# Substitutions in a minibinder against an Oxalobacteraceae DUF1902 domain-containing protein

Target, a DUF1902 domain-containing protein: MNVSDIELRAWTQIALTSHITPRVRSISIDTDMPSNNMLFRVYSDGALHESALEALNCAVTEIQAGLGCNVKEEYIDLPEPEPMSYLRLVVYARCEDAWVNRDA

Starting minibinder: MSEKEEKIKIMIDALKKLAKKRPNKFASELLDILENGGEKAPEQLKKLIKEIKESDEYVPPGFFKAIEKLYEALEELPN

The predicted pose of the binder on its target:
């Protein structure tokens, strides 16, 4: 896959618009050159509901349509506060407990 | 088989899936182009892109951009 990291971030973030639900903790991607494959890793705070999975599948399909690449999806149930292992490019990160207390 | 042609196949398959998931006036037209357009598909896509740009109807930006990308990719093929 011959796509810059700037373009990968742009397309992926456009595709994720309106498709991320509250239990998603993070989404990160990496590309497998030269095989034209993308790895799409989702960490969630508990198992994702079927509707949340469908929303992410729509986003993945938009990525495929825009980049012309195959996407392998990983859905990892890893509740907060467990540390996540990101792929090379983080395209979404949920605001978690360290940032949620707005009274401070 | 060229890398571009493989990418175009993936793009077409994904656009068909998107059009089936969110049926609307433009999605039906896109499906017809992709399934029935053959050699005329690039010209028909160009016309569809113009129709979307001139319309007041909301089209998801990722869907529209993907149509534009497919048109551009088809125009870059040597044949």
């Amino acid at each position: 896959m011959n796509v810059s990291d700037i373009e990968l971030r742009a397309w992926t973030q456009i595709a994720l618009t309106s498709h991320i639900t509250p239990r998603v903790r993070s989404i990160s991607i990496d590309t497998d050159m030269p095989s034209n494959n993308m790895l799409f890793r989702v960490y969630s705070d508990g198992a994702l509901h079927e509707s949340a999975l469908e929303a992410l599948n729509c986003a993945v399909t938009e990525i495929q349509a825009g980049l012309g690449c195959n996407v392998k999806e990983e859905y990892i149930d890893l509740p907060e506060p467990e540390p996540m292992s990101y792929l090379r490019l983080v395209v979404y990160a949920r605001c978690e407990d360290a940032w949620v207390n707005r009274d401070a | 088989m060229s890398e571009k042609e493989e990418k175009i196949k993936i793009m077409i398959d994904a656009l068909k899936k998107l059009a089936k998931k969110r049926p609307n006036k433009f999605a039906s037209e896109l499906l017809d182009i992709l399934e029935n357009g053959g050699e005329k598909a690039p010209e028909q896509l160009k016309k569809l892109i113009k129709e979307i740009k001139e319309s007041d109807e909301y089209v998801p930006p990722g869907f529209f951009k993907a149509i534009e990308k497919l048109y551009e990719a088809l125009e870059e093929l040597p044949n």

All structures and outcomes were computed, and none was measured in an experiment.

## Design 1: p.Gly62Pro

The substitution p.Gly62Pro, in binder helix 4, was predicted to be advantageous. Glycine had only grazed the target, whereas proline rested against target Ile14. Its ring probably supplied useful nonpolar surface and may also have stiffened the backbone. This became the best design so far.

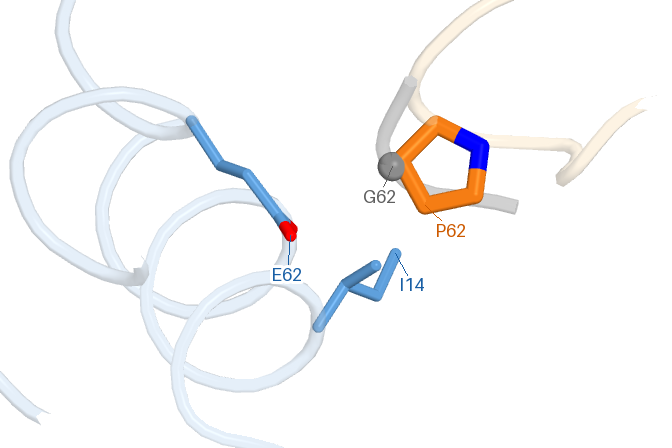
Binder p.Gly62Pro near target Ile14 and Glu62, with the old side chain gray, the new one orange and target residues blue. Here and below, any dashes link polar atoms that lie close in one sampled model; the text follows the consensus of the predictions, so the two can differ.

## Design 2: p.Met11Lys + p.Lys65Met

With p.Met11Lys + p.Lys65Met added, the binder was predicted to bind more tightly. In helix 1, Lys11 kept methionine's contact with target Gly68 and added a hydrogen bond to the backbone of target Gly66. In helix 4, Met65 reached target Ile14 as well as Trp11, a nonpolar patch that plausibly suited an uncharged chain. Either substitution could have helped, and both were carried forward.

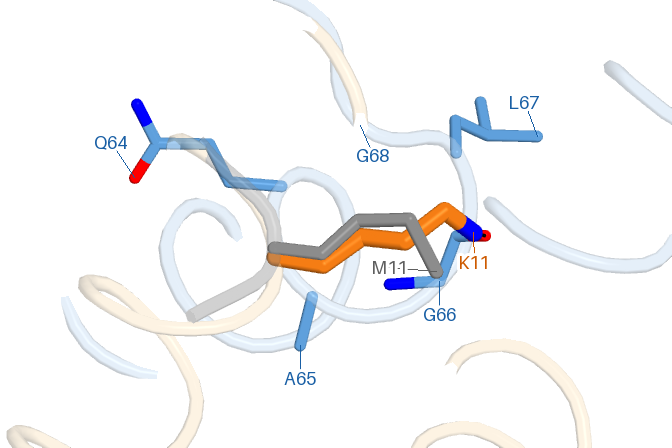
Binder p.Met11Lys beside target residues Gln64 to Gly68.

## Design 3: p.Lys21Arg + p.Ala66Gly

The pair p.Lys21Arg + p.Ala66Gly was predicted to be damaging and was dropped. In helix 1, Arg21 kept lysine's hydrogen bond to target Asn57 but traded a salt bridge with target Glu54 for a hydrogen bond to target Thr61. In helix 4, Gly66 lacked the methyl group that had met target Trp11 and Ala65. Glycine may also have loosened the helix.

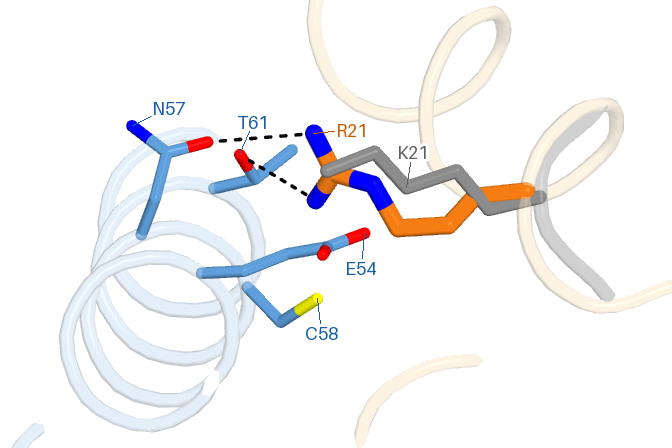
Binder p.Lys21Arg among target Glu54, Asn57, Cys58 and Thr61.

## Design 4: p.Lys7Arg + p.Lys11Ala

Weaker binding was predicted for p.Lys7Arg + p.Lys11Ala, both in helix 1. Arg7 formed a hydrogen bond with the backbone of target Leu67 in place of lysine's bond to target Asn36. Ala11 touched target Ala65 but gave up target Gly66 and Gly68. New hydrogen bonds from binder Glu6 and Lys69 apparently did not compensate, and neither substitution was kept.

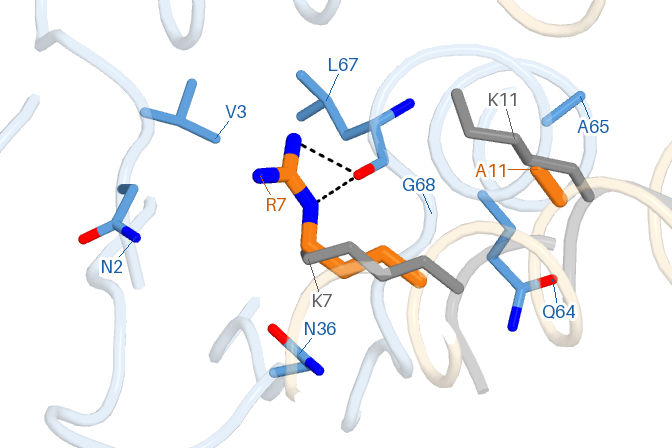
Binder p.Lys7Arg + p.Lys11Ala near target Asn36, Ala65, Leu67 and Gly68.

## Design 5: p.Arg22Tyr

The loop substitution p.Arg22Tyr was predicted to be tolerated, roughly matching the best design so far without replacing it. Arginine's salt bridge with target Glu62 became a hydrogen bond from tyrosine. Binder Lys21 lost its salt bridge with target Glu54, and binder Met65 lost touch with target Ile14, suggesting that neither contact was essential.

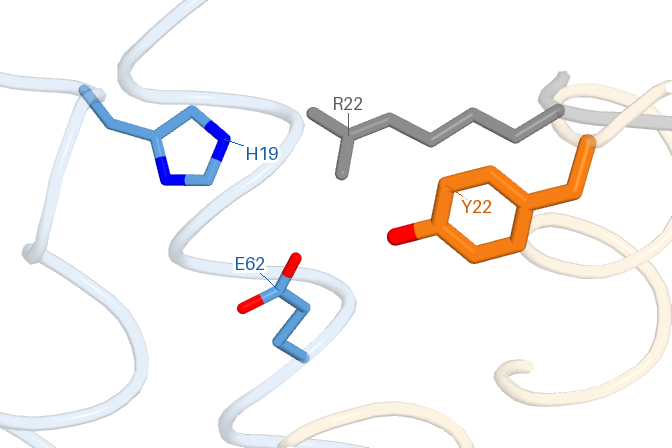
Binder p.Arg22Tyr beside target His19 and Glu62.

## Design 6: p.Lys21Arg + p.Pro62Gly

Combining p.Lys21Arg + p.Pro62Gly was predicted to be severely damaging, so both were discarded. Binder Arg21 again lacked the salt bridge with target Glu54, and restoring Gly62 removed the ring that had lain against target Ile14 and Glu62. Since proline alone had helped in design 1, its removal probably explained part of the decline.

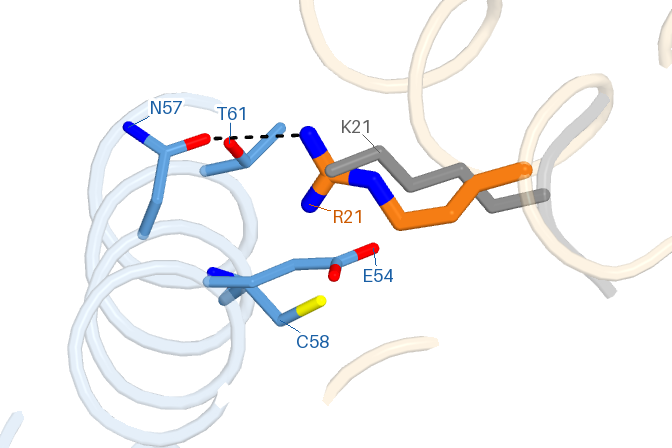
Binder p.Lys21Arg facing target Glu54, Asn57, Cys58 and Thr61.

## Design 7: p.Ala14Leu + p.Leu15Ile

A binder carrying p.Ala14Leu + p.Leu15Ile was predicted to bind far more weakly and was set aside. In helix 1, Ala14 had sat against target Gln64 and Ala65, and Leu15 against that same alanine. The variant could not be placed reliably, so its contacts were unknown. A larger side chain at position 14, or branching near the backbone at 15, may have spoiled a close fit.

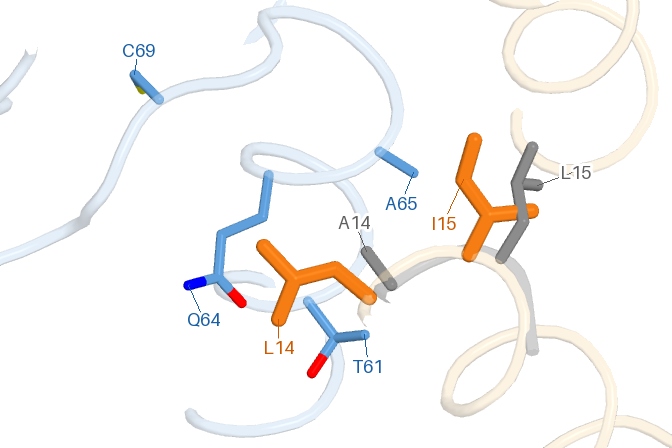
Binder p.Ala14Leu + p.Leu15Ile laid onto the earlier design's pose, near target Thr61, Gln64, Ala65 and Cys69.

## Design 8: p.Ile10His + p.Lys21Arg

The helix 1 pair p.Ile10His + p.Lys21Arg was predicted to be highly damaging and was not retained. Like isoleucine, His10 lay against target Gly68 and Cys69, though its polar ring may have suited them less. Binder Arg21 again exchanged target Glu54 for Thr61, and binder Met65 parted from target Ile14. These modest shifts did not explain so large a loss.

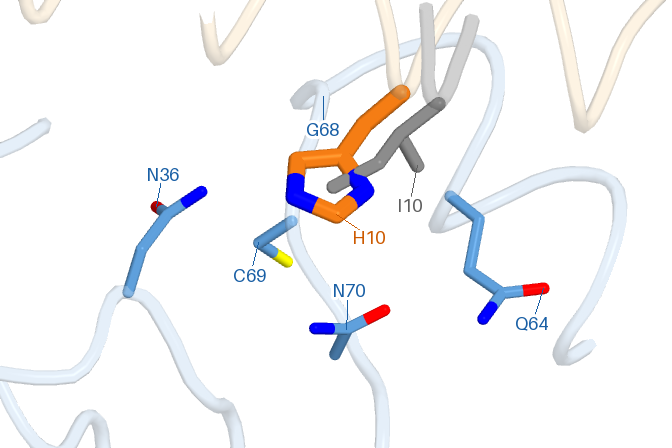
Binder p.Ile10His near target Asn36, Gly68, Cys69 and Asn70.

## Design 9: p.Glu6Gly + p.Ala14Glu

Much weaker binding was predicted for p.Glu6Gly + p.Ala14Glu, and the best design so far stood. No dependable bound arrangement emerged. Binder Glu6 had only skimmed target Asn36 and Asn70, but glycine could have destabilized helix 1. Glutamate at position 14 may have forced bulk and charge against target Gln64 and Ala65, where a methyl group had fitted.

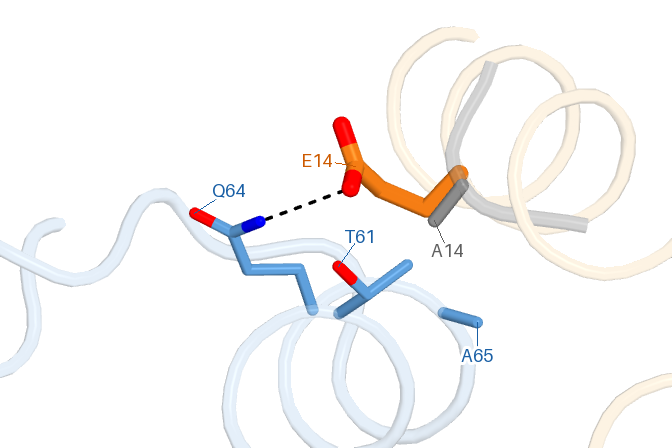
Binder p.Ala14Glu beside target Thr61, Gln64 and Ala65.

## Design 10: p.Lys7Tyr + p.Lys69Met

Together, p.Lys7Tyr + p.Lys69Met were predicted to be strongly damaging and were rejected. Lys7 in helix 1 had hydrogen-bonded to target Asn36, while Lys69 in helix 4 had leaned on target Trp11. The variant's position on the target was uncertain, so contacts could not show which lysine mattered more.

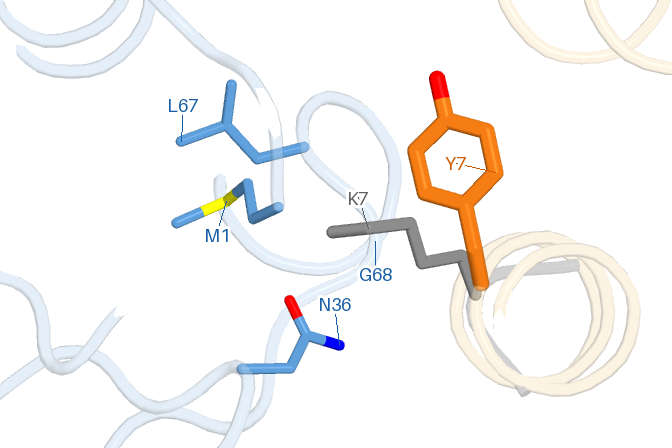
Binder p.Lys7Tyr near target Met1, Asn36, Leu67 and Gly68.

## Design 11: p.Pro62Gly + p.Met65Glu

With p.Pro62Gly + p.Met65Glu in helix 4, the binder was predicted to bind much more weakly. Both positions lost their close contact with target Ile14, and Glu65 put a negative charge beside target Trp11. Binder Lys69 gained a salt bridge with target Glu7, but this apparently could not offset poorer coverage of the nonpolar patch. Neither substitution went forward.

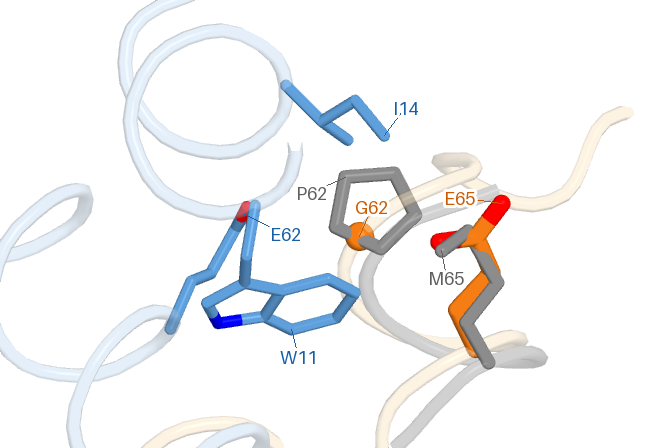
Binder p.Pro62Gly + p.Met65Glu opposite target Trp11, Ile14 and Glu62.

## Design 12: p.Ile10Leu + p.Lys17Tyr

The substitutions p.Ile10Leu + p.Lys17Tyr, in helix 1, were predicted to be very damaging and were dropped. Leu10 kept isoleucine's contacts and also reached target Asn70. Tyr17 stayed against target Thr61, as lysine had, and added a hydrogen bond to target Asn57. The contacts did not explain the result: touching more of the target need not improve a design.

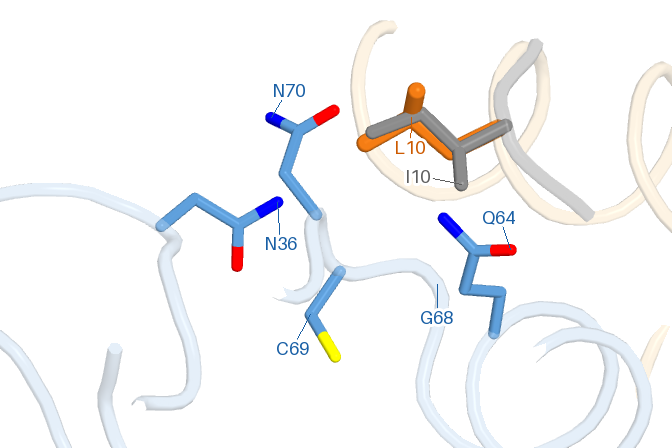
Binder p.Ile10Leu near target Gln64, Gly68, Cys69 and Asn70.

## Design 13: p.Glu6His + p.Ala66Ile

Predicted binding fell sharply with p.Glu6His + p.Ala66Ile, and neither was kept. Binder His6 remained at the fringe of the interface. Binder Ile66 met target Trp11 and Ala65, as alanine had, but binder Leu15 lost target Ala65 and binder Pro62 lost target Glu62. The bulkier isoleucine may have wedged the surfaces apart.

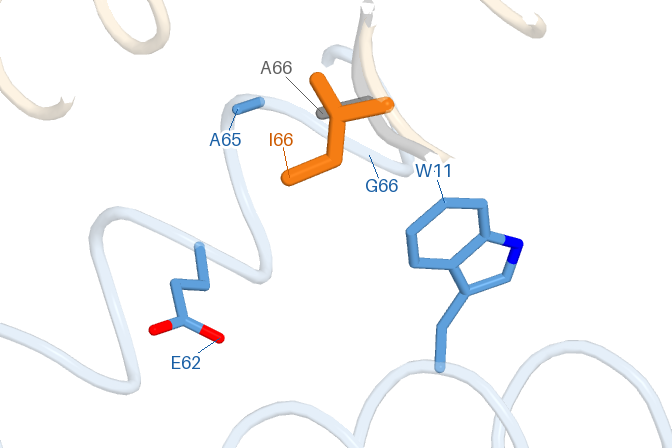
Binder p.Ala66Ile among target Trp11, Glu62, Ala65 and Gly66.

## Design 14: p.Lys17Arg + p.Met65Leu

The design with p.Lys17Arg + p.Met65Leu was predicted to bind more weakly than the best design so far, which stayed in place. Binder Arg17 retained contact with target Thr61 and gained a hydrogen bond to target Gln64. Binder Leu65 touched target Trp11 but no longer Ile14. Branched leucine may have fitted less well than flexible methionine, although the arginine could equally have been responsible.

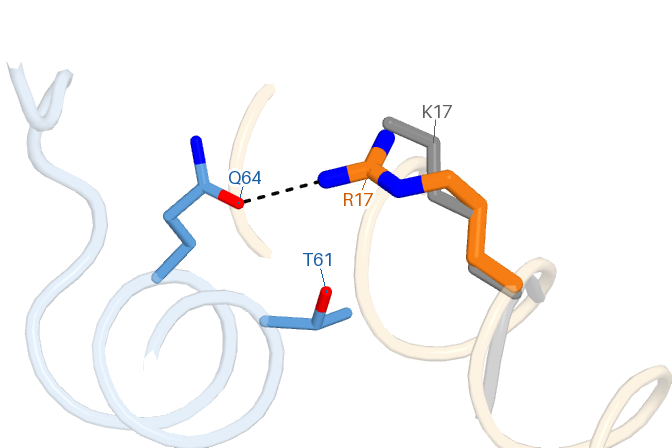
Binder p.Lys17Arg beside target Thr61 and Gln64.

## Design 15: p.Arg22Tyr + p.Pro60Lys

The loop substitutions p.Arg22Tyr + p.Pro60Lys were predicted to be advantageous, making this the best design so far. Binder Pro60 had made no lasting contact, whereas Lys60 formed a hydrogen bond to target His19 and a salt bridge with target Glu62. Binder Tyr22 hydrogen-bonded to the same glutamate in place of arginine's salt bridge. Because tyrosine alone had been neutral, the gain probably came from lysine, by itself or in partnership with tyrosine.

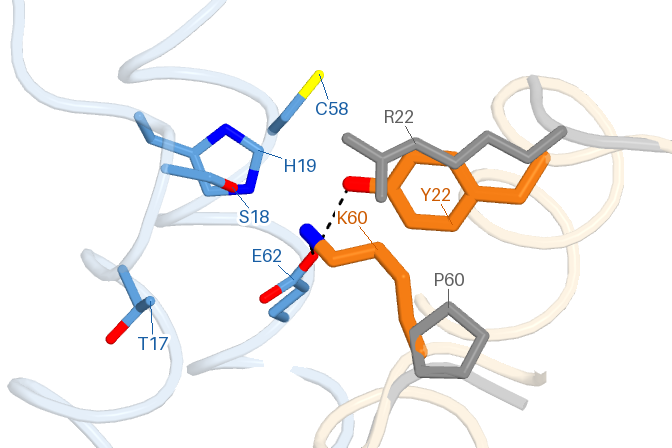
Binder p.Arg22Tyr + p.Pro60Lys around target His19, Cys58 and Glu62.

## Design 16: p.Lys21Arg + p.Ala66Gly

On this new background, p.Lys21Arg + p.Ala66Gly was predicted to be severely damaging and was discarded. Binder Arg21 added a hydrogen bond to target Thr61, while binder Gly66 lost alanine's snug contact with target Ala65. This time binder Lys21 had no salt bridge to lose, which pointed toward the missing methyl group or a less stable helix, without clearing arginine.

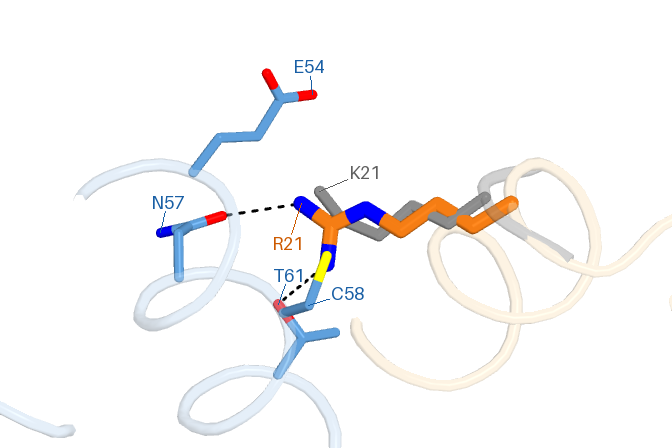
Binder p.Lys21Arg near target Glu54, Asn57, Cys58 and Thr61.

## Design 17: p.Ile10Leu + p.Ala66Arg

Far weaker binding was predicted for p.Ile10Leu + p.Ala66Arg, so neither was adopted. Binder Leu10 preserved the contacts with target Gly68 and Cys69. Binder Arg66 extended beyond target Ala65 to Trp11 and Glu62, forming a salt bridge with the latter. Meanwhile, binder Tyr22 and Lys60 lost their bonds to that glutamate, and binder Lys11 lost its bond to target Gly66. Arginine seemed to displace an existing polar network.

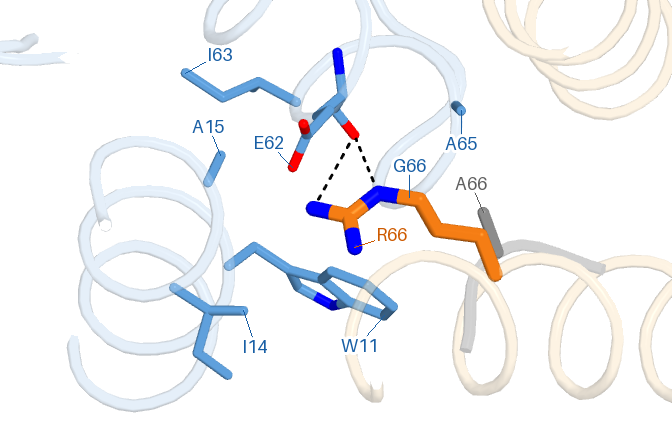
Binder p.Ala66Arg among target Trp11, Ile14, Glu62 and Ala65.

## What the target wants from a binder

The best design overall was design 15, carrying p.Met11Lys + p.Arg22Tyr + p.Pro60Lys + p.Gly62Pro + p.Lys65Met. It was predicted to bind far more tightly than the starting minibinder, with a confidently modelled interface.

Final sequence: MSEKEEKIKIKIDALKKLAKKYPNKFASELLDILENGGEKAPEQLKKLIKEIKESDEYVKPPFFMAIEKLYEALEELPN

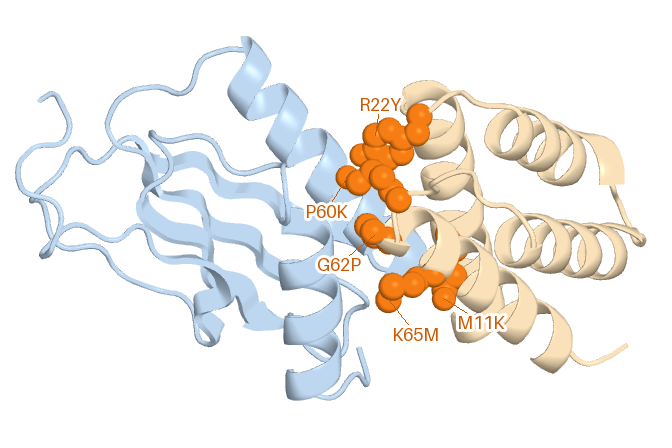
The final complex, with the target pale blue, the binder pale orange and side chains that differ from the start as orange spheres.

The predictions favored a close, nonpolar center. Binder Ala14, Leu15 and Ala66 surrounded target Ala65, flanked by binder Leu18 on target Thr61 and Glu62 and binder Ile10 on target Gly68 and Cys69. Binder Pro62, the only substitution to help when tested alone, covered target Ile14, while binder Met65 and Lys69 lay against target Trp11.

Around this center, they favored long polar side chains. Binder Lys7, Lys11 and Lys21 hydrogen-bonded to target Asn36, the Gly66 backbone and Asn57, respectively, and binder Lys17 rested on target Thr61. Binder Tyr22 and Lys60 shared target Glu62, with the lysine also reaching target His19.

The predictions disfavored designs with larger residues at binder position 14, glycine at 62, glutamate or leucine at 65, or glycine, isoleucine or arginine at 66. Designs replacing binder Lys7, Ile10, Lys17 or Lys21 also fared worse, even when they gained contacts. Apart from glycine at 62, these warnings rested on paired substitutions, so each residue's share remained uncertain.